The target was a MoaD/ThiS family protein, one of a group of small, ubiquitin-like sulfur carriers. Its site comprised a hydrophobic strand surface, neighbouring loops, a short helix and the C-terminal tail, with arginines at the margins.

Target sequence: MKIELRLFASLTRYLPEAGASAFSNTVEVEEGITVEALMDRLGIPREQPKIIFVNGRHAQPTHILQEGDRLGIFPPLAGG

Starting antibody Fv: VH: QITLKESGPTLVKPTQTLTLTCTFSGFEDDGFATIDSWIRQPPGKALEWLASIIDERNKSYNPSLKSRLTVTKDTSKNQVVLTMTNMDPVDTATYYCARLQGSDFLYWGQGTLVTVSS VL: DIQMTQSPSSLSTSVGDRVTITCRASQDIYDNLAWYQQKPGKAPKLLIYDATKLQSGVASRFSGSGSGTDFTFTISSLQPEDVATYFCQQLYESPWTFGQGTKLEIK

Modelled complex:
């Protein structure tokens, strides 16, 4: 199945080099994959602070991705 | 294509509260959350980041100004609003809204000059 | 906070000359550095992202290099339309900070 992935700010370094753009990729994944499992595949450390949005809504790392999901991953904005 | 436009007062008296609105046009709902920001530039000086927002639970403020700043986002109106309290003449600057795309601020509004004087 | 220090603060040179501007971060920011051009009365324009990558539609005479803490922006052959102020900016860690700028003028 295919999903759309966007990484932001310091997280863009984890995008596959053969991606469609500097911040966004169409990614082909197996059915039943979780956001956490995809992040592991991308090399994003589990301890790396991050905020997960799927289809514009907050999601847990355990969220099971579906065909056409729009996954956005952001660094935490809490800094002051 | 996204365009951004700042609107609000261009002249404010010391101690008053400034409210600026950024309106996004040409925006298509692509199903992704966005990071939207306010950045200012005093005449002849460096750019200064003020605030960023993804949604009401995910906001960040410049620590030196945090007590004076509030940012809100209304996606139904395609608007991001900055409120800055207790304005002072040193706050005279051009105020920009911007959208972070990938690792940088790719989209900027034209800016609005806000003058703070008696 | 991560401080960004640019050098020089101003530069006056001739059309056709090579221009070099440097930016130093107070801590390791890897490649999370952007370069912007700002012409008088205009918003900043992104030229270089991820330290070395040319933004779409930007002239090839602009380039960036470096990683970690030391970064360089280069104009290979200065054109009259390149008169502007140039800023570096880090987006590694909030608060997101800018260099103080380099004002570039033609002699």
């Amino acid at each position: 199945m295919k999903i759309e992935l966007r990484l932001f700010a310091s997280l863009t370094r984890y995008l596959p080099e053969a991606g469609a753009s500097a911040f966004s990729n169409t990614v082909e994944v197996e059915e039943g994959i979780t956001v956490e499992a995809l992040m592991d595949r991308l090399g994003i450390p589990r301890e790396q602070p991050k905020i997960i949005f799927v289809n514009g809504r907050h999601a847990q790392p355990t969220h099971i991705l579906q065909e056409g999901d729009r996954l956005g991953i952001f660094p935490p904005l809490a800094g002051g | 294509q996204i365009t951004l436009k700042e609107s609000g007062p261009t002249l404010v008296k010391p101690t008053q509260t400034l409210t600026l609105t950024c309106t996004f046009s040409g925006f298509e709902d692509d199903g992704f959350a966005t990071i939207d920001s306010w950045i200012r530039q005093p005449p002849g000086k460096a750019l200064e980041w003020l605030a960023s927002i993804i949604d009401e639970r995910n906001k960040s403020y410049n620590p030196s100004l945090k007590s004076r700043l509030t940012v809100t986002k209304d996606t139904s109106k395609n608007q991001v609003v900055l409120t800055m309290t207790n304005m002072d003449p040193v706050d005279t600057a051009t105020y920009y809204c911007a959208r972070l795309q990938g690792s940088d601020f790719l989209y900027w509004g034209q800016g609005t000059l806000v003058t703070v004087s008696s | 906070d991560i401080q960004m220090t640019q050098s020089p603060s101003s530069l006056s040179t001739s059309v056709g000359d090579r221009v070099t501007i440097t930016c130093r971060a107070s801590q390791d920011i890897y490649d999370n550095l952007a370069w912007y051009q700002q012409k008088p009365g205009k918003a900043p324009k992104l030229l270089i992202y991820d330290a070395t990558k040319l933004q779409s539609g930007v002239a090839s005479r602009f380039s960036g290099s470096g990683s970690g803490t030391d970064f360089t922006f280069t104009i290979s052959s200065l054109q009259p339309e390149d008169v502007a102020t140039y800023f570096c900016q880090q987006l590694y860690e909030s608060p997101w900070t800018f260099g103080q700028g380099t004002k570039l003028e033609i002699k």

All structures and binding outcomes described here were computed, not measured. Numbering is sequential along each chain; HC and LC mark the binder's heavy and light chains, and residues without a chain label belong to the target.

The first mutant changed HC asparagine 58 to histidine and LC asparagine 32 to aspartate. The former had touched Ile51 and hydrogen-bonded to target His58, and the latter had rested against Ser10. With these substitutions, predicted binding was greatly enhanced, and the mutant became the working design. HC His58 packed against target Ile51, Phe53 and His58, while LC Asp32 and its neighbour LC Asp31 formed salt bridges with Arg13. Either the ring's broader packing or the charge pairing could have been responsible.

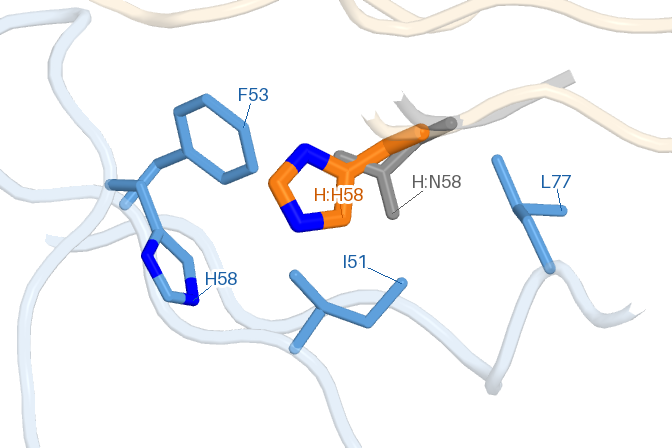
HC asparagine 58 (gray) to histidine (orange), with target Ile51, Phe53, His58 and Leu77 in blue. Each close-up shows one of several predicted models, with close polar atoms joined by dashes; a bond that most other predictions lack is treated as absent in the text.

HC phenylalanine 32 to tryptophan was paired with LC leucine 91 to glutamine. The phenylalanine had lain against Glu4, Arg6, Arg70 and Leu71, and the leucine had grazed Ala9 and Ser10. In summary, the prediction was a setback. Tryptophan kept the same neighbours, but the salt bridge from HC Asp30 to Arg6 was lost, as was some packing against Phe8 and Phe53. The glutamine made no lasting contact, and the larger ring may have displaced nearby residues.

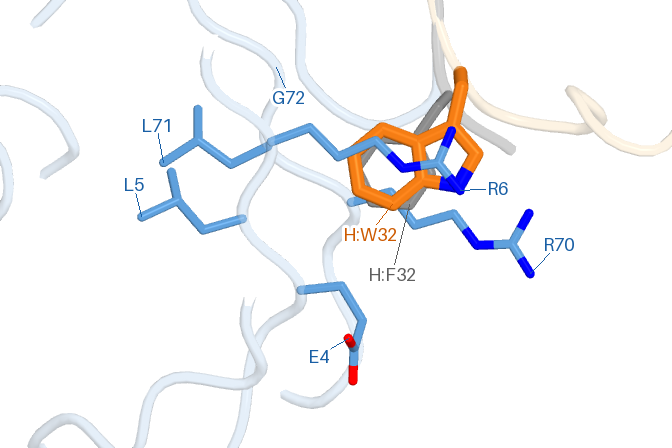
HC phenylalanine 32 to tryptophan, near target Glu4, Arg6, Arg70 and Leu71.

The next mutant changed HC isoleucine 54 to threonine and HC leucine 100 to isoleucine. The first position had contacted Phe53, Phe74 and Leu77, and the second Phe8 and Ala9. The computed affinity trailed far behind that of the working design. HC Thr54 retained only Phe53, and HC Ile100 scarcely reached Phe8, suggesting that both covered the hydrophobic surface less well.

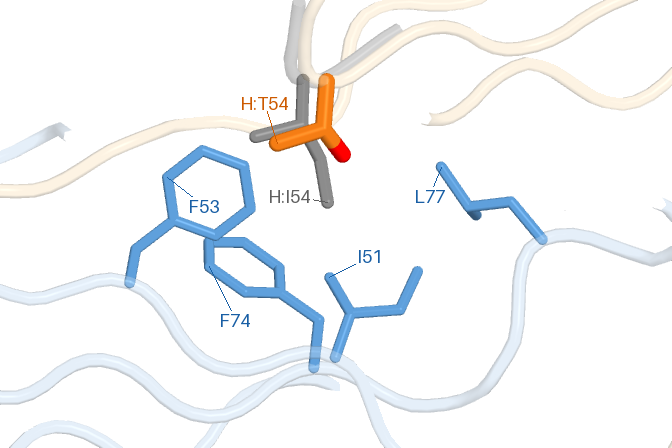
HC isoleucine 54 to threonine, with target Phe53, Phe74 and Leu77.

HC isoleucine 35, which packed against Phe8, Phe74 and Leu77, was changed to arginine, as was LC tyrosine 30, which brushed Arg13. As for this pair, the binder was predicted to bind far worse. HC Arg35 lost Phe8, and LC Arg30 sat close to Arg13. Burying a charge among nonpolar groups and bringing like charges together were both plausible costs.

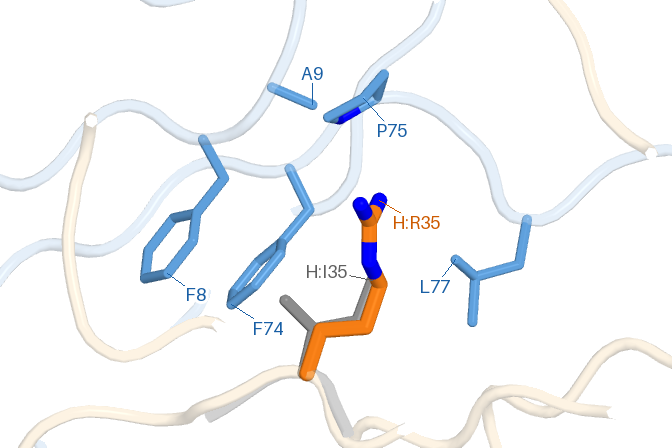
HC isoleucine 35 to arginine, with target Phe8, Phe74 and Leu77.

HC isoleucine 54 to leucine came with HC glycine 102 to tyrosine. The isoleucine had covered Phe53, Phe74 and Leu77, and the glycine had shared a backbone hydrogen bond with Ala9. In the presence of these substitutions, modelled binding was greatly diminished. Leucine exchanged Leu77 for Ile51, and HC His58 lost its packing against target Phe53 and His58. Tyrosine reached Thr12, Leu15 and Phe23 but lacked the bond to Ala9. The new packing apparently did not offset these losses.

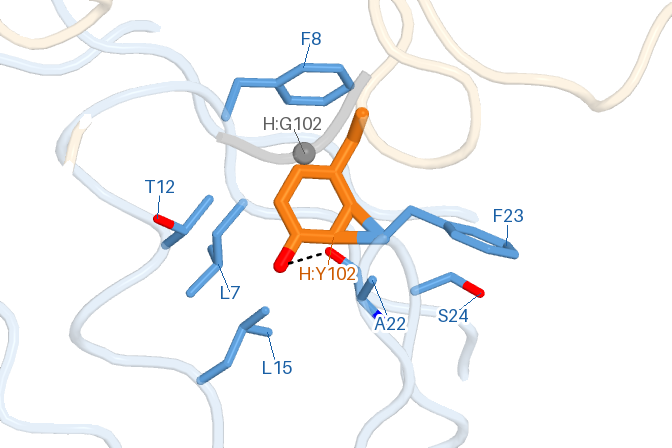
HC glycine 102 to tyrosine, with target Phe8, Thr12, Leu15 and Phe23.

Another mutant changed HC serine 60, which touched Leu77, to alanine, and LC aspartate 31, which paired with Arg13, to arginine. The computed result was a setback. Alanine added contact with Ala78, whereas LC Arg31 had no stable partner. Reversing the charge near Arg13 may have been unfavourable, although the alanine's effect could not be separated.

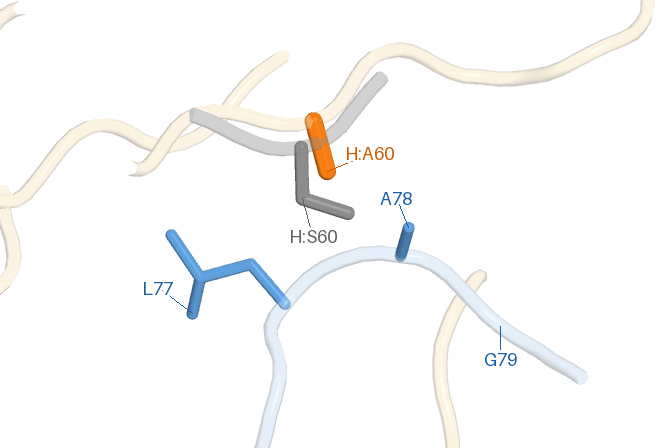
HC serine 60 to alanine, beside target Leu77, Ala78 and Gly79.

HC aspartate 30 to tryptophan was combined with HC isoleucine 54 to phenylalanine. The aspartate had made a salt bridge with Arg6 and a backbone hydrogen bond to Arg70; the isoleucine had met Phe53, Phe74 and Leu77. Predicted affinity fell far short of the working design's. The complex could not be modelled reliably, so no contacts were available to explain the result.

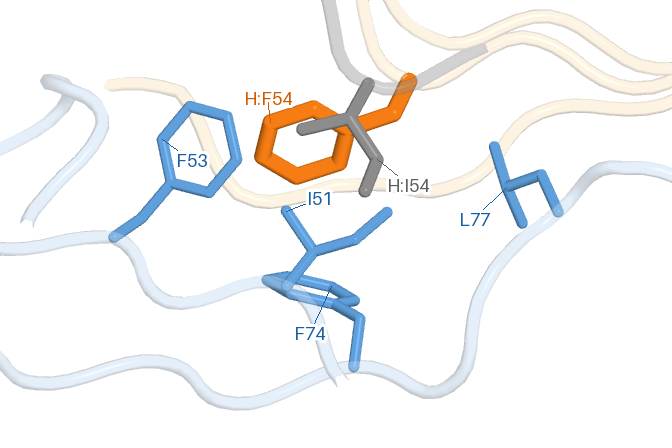
HC isoleucine 54 to phenylalanine, with target Ile51, Phe53, Phe74 and Leu77.

HC histidine 58 to isoleucine and LC tyrosine 92 to histidine followed. The original histidine had contacted target Ile51, Phe53 and His58, while the tyrosine had only skimmed Ser10. This binder ended up with far worse predicted binding. HC Ile58 touched Phe53 and Leu77 but neither Ile51 nor target His58, and LC His92 remained peripheral. This suggested that hydrophobicity alone could not replace a flat, polar ring at HC position 58.

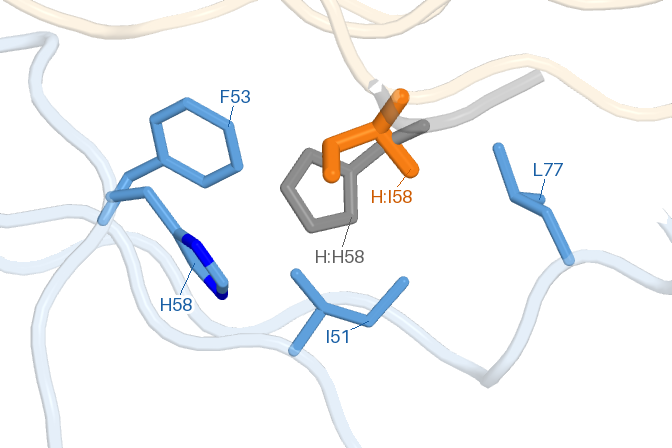
HC histidine 58 to isoleucine, with target Ile51, Phe53, His58 and Leu77.

HC glutamine 101, which lay against Phe23, was changed to glutamate, and LC tryptophan 96, which lay against Pro75, to tyrosine. With both present, binding appeared greatly diminished in the model. Glutamate still met Phe23, but tyrosine left Pro75 and only grazed Leu77, and LC Asp31 lost its bridge to Arg13. The smaller ring, or the cost of desolvating a carboxylate, could have accounted for the decline.

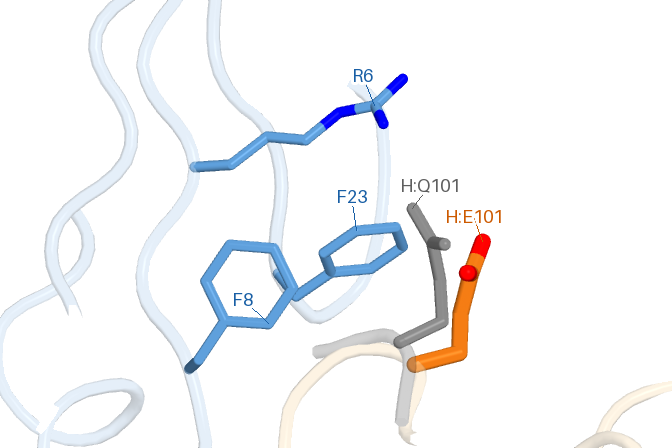
HC glutamine 101 to glutamate, with target Arg6, Phe8 and Phe23.

Beside the target's tail, HC serine 60 was changed to glycine and HC tyrosine 61 to asparagine. Serine had packed against Leu77, and tyrosine had brushed Gly79 and Gly80. The prediction amounted to an improvement, and this mutant became the working design. Glycine touched Leu77 and Ala78 only lightly, and asparagine had no persistent contact. The contacts did not explain the gain, though smaller residues may have left the tail more room.

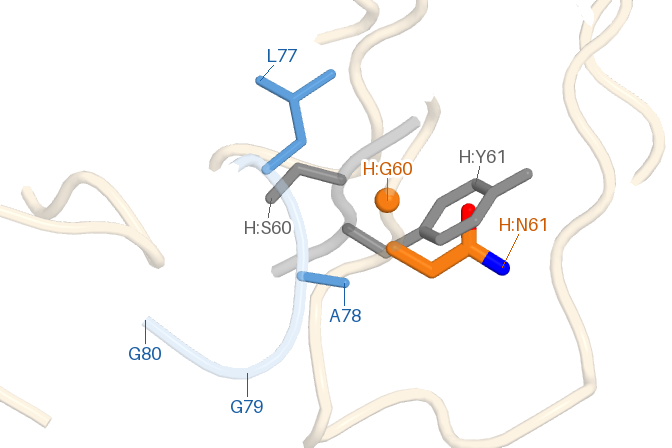
HC serine 60 to glycine and HC tyrosine 61 to asparagine, beside target Leu77 through Gly80.

HC serine 52 to threonine was tested with LC aspartate 31 to leucine. The serine had contacted Leu77, and the aspartate had paired with Arg13. The expected affinity roughly equalled that of the working design, which was retained. Threonine kept Leu77, leucine gave up the salt bridge, and HC Asn61 gained a backbone hydrogen bond with Ala78. The bridge therefore seemed dispensable, unless the other changes compensated.

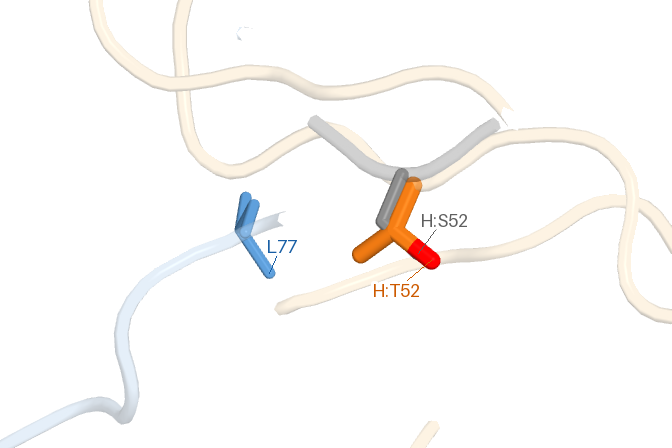
HC serine 52 to threonine, beside target Leu77.

The next substitutions were HC aspartate 30 to lysine and HC glycine 102 to alanine. The aspartate had engaged Arg6 and Arg70, and the glycine Ala9. As for this mutant, it was predicted to bind about as well as before and was not adopted. The backbone hydrogen bonds to Arg70 and Ala9 survived, and HC Asp29 took over the salt bridge with Arg6, probably cushioning the charge reversal.

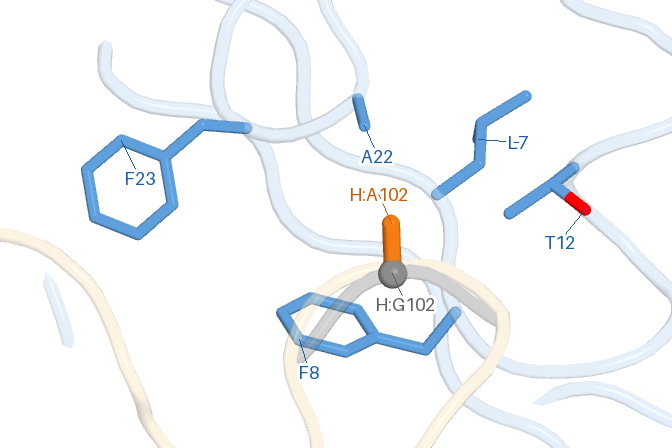
HC glycine 102 to alanine, with target Phe8, Thr12 and Phe23.

HC glycine 102 to arginine accompanied LC serine 94 to tyrosine. The original residues had hydrogen-bonded to the backbones of Ala9 and Leu77, respectively. In the presence of this pair, predicted binding was diminished. Arginine packed against Phe23 and the like-charged Arg6, and tyrosine against Pro76, Leu77 and Ala78. Neither kept its hydrogen bond, which, together with charge repulsion, may have outweighed the added packing.

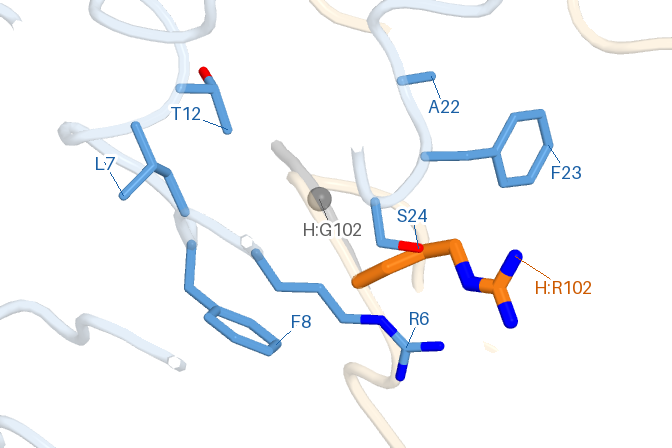
HC glycine 102 to arginine, with target Arg6, Phe8 and Phe23.

HC glutamine 101, next to Phe23, was changed to methionine, while LC aspartate 32, which met Ser10 and Arg13, was returned to asparagine. In summary, the computed change was neutral, and the working design stood. Packing against Phe23 and Ser10 persisted, the salt bridges to Arg13 disappeared, and LC Leu91 gained a backbone bond with Ser10. This hinted that HC His58 had mattered more in the first mutant, although compensation here remained possible.

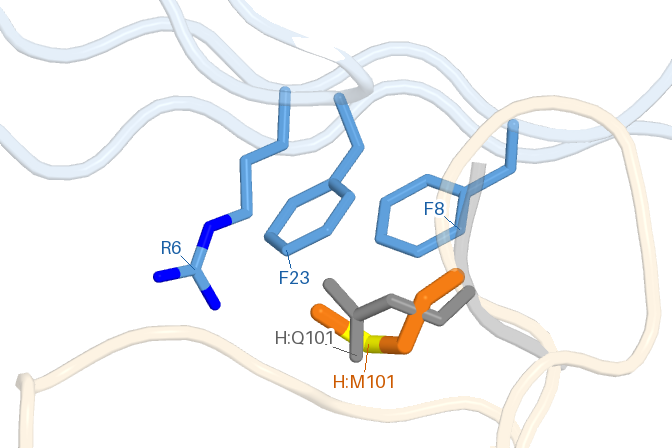
HC glutamine 101 to methionine, with target Arg6, Phe8 and Phe23.

HC isoleucine 35 to methionine was combined with HC glycine 102 to tyrosine. The isoleucine had touched Phe8, Phe74 and Leu77, and the glycine had bonded to Ala9. Modelled affinity about matched that of the working design, which stayed in place. Methionine lost Phe8, while tyrosine reached Thr12, Leu15 and Phe23 and this time preserved the Ala9 bond. Its tolerance here pointed to HC Leu54 as the likelier liability in the earlier pairing, though the backgrounds differed.

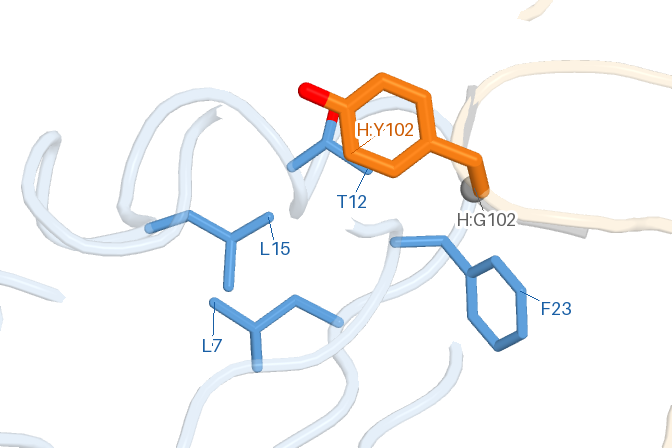
HC glycine 102 to tyrosine, with target Leu7, Thr12, Leu15 and Phe23.

HC phenylalanine 32 to histidine was paired with HC aspartate 104 to arginine. The phenylalanine had rested on Glu4, Arg6, Arg70 and Leu71, and the aspartate had lacked a stable contact. The binder ended up with better predicted binding, and both substitutions were kept. Histidine retained all but Leu71, arginine brushed Ala22, and HC Asn61 and HC Pro63 engaged Ala78. Those tail contacts had also appeared in neutral mutants, so they hardly explained the gain. A more polar ring may have suited its charged surroundings, but neither substitution was tested alone.

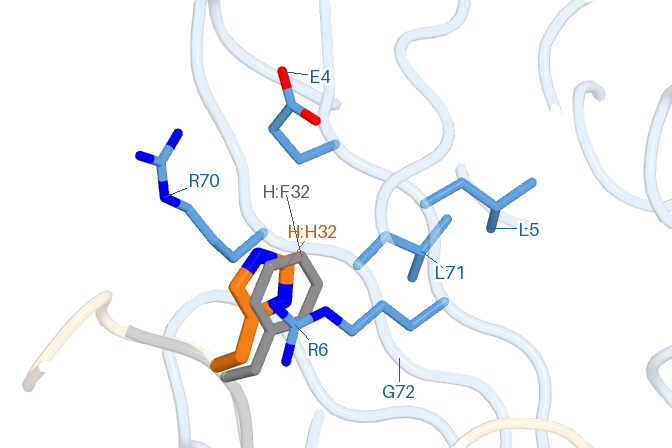
HC phenylalanine 32 to histidine, near target Glu4, Arg6, Arg70 and Leu71.

This mutant was the best design overall and was predicted to bind far better than the start. It carried HC His32, HC His58, HC Gly60, HC Asn61, HC Arg104 and LC Asp32.

Final Fv: VH: QITLKESGPTLVKPTQTLTLTCTFSGFEDDGHATIDSWIRQPPGKALEWLASIIDERHKGNNPSLKSRLTVTKDTSKNQVVLTMTNMDPVDTATYYCARLQGSRFLYWGQGTLVTVSS VL: DIQMTQSPSSLSTSVGDRVTITCRASQDIYDDLAWYQQKPGKAPKLLIYDATKLQSGVASRFSGSGSGTDFTFTISSLQPEDVATYFCQQLYESPWTFGQGTKLEIK

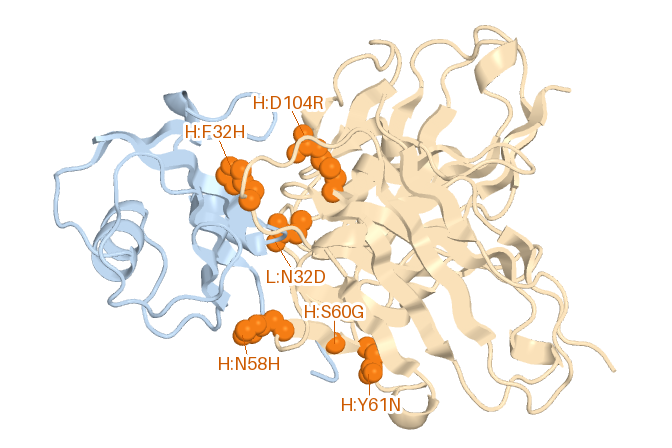
The final complex, with the target in pale blue, the binder in pale orange and side chains differing from the start as orange spheres.

Taken together, the predictions favoured closely fitted, uncharged coverage of Phe8, Ile51, Phe53, Phe74 and Leu77. That meant isoleucine or methionine at HC 35, histidine at HC 58 and isoleucine at HC 54, where every replacement occurred in a mutant predicted to be far worse. Around this core they favoured tryptophan at LC 96 against Pro75, glutamine or methionine at HC 101 against Phe23, histidine at HC 32 together with arginine at HC 104, and glycine and asparagine at HC 60 and 61 beside the tail. HC 102 accepted glycine, alanine or tyrosine in designs that kept its backbone bond to Ala9. Acidic residues at HC 30, LC 31 and LC 32 complemented Arg6 and Arg13, although each could be replaced in some setting.

Because substitutions came in pairs, individual preferences remained inferences. The predictions argued against charge in the hydrophobic core, tryptophan at HC 30 or 32, and arginine at HC 102, LC 30 or LC 31, near the target's own arginines.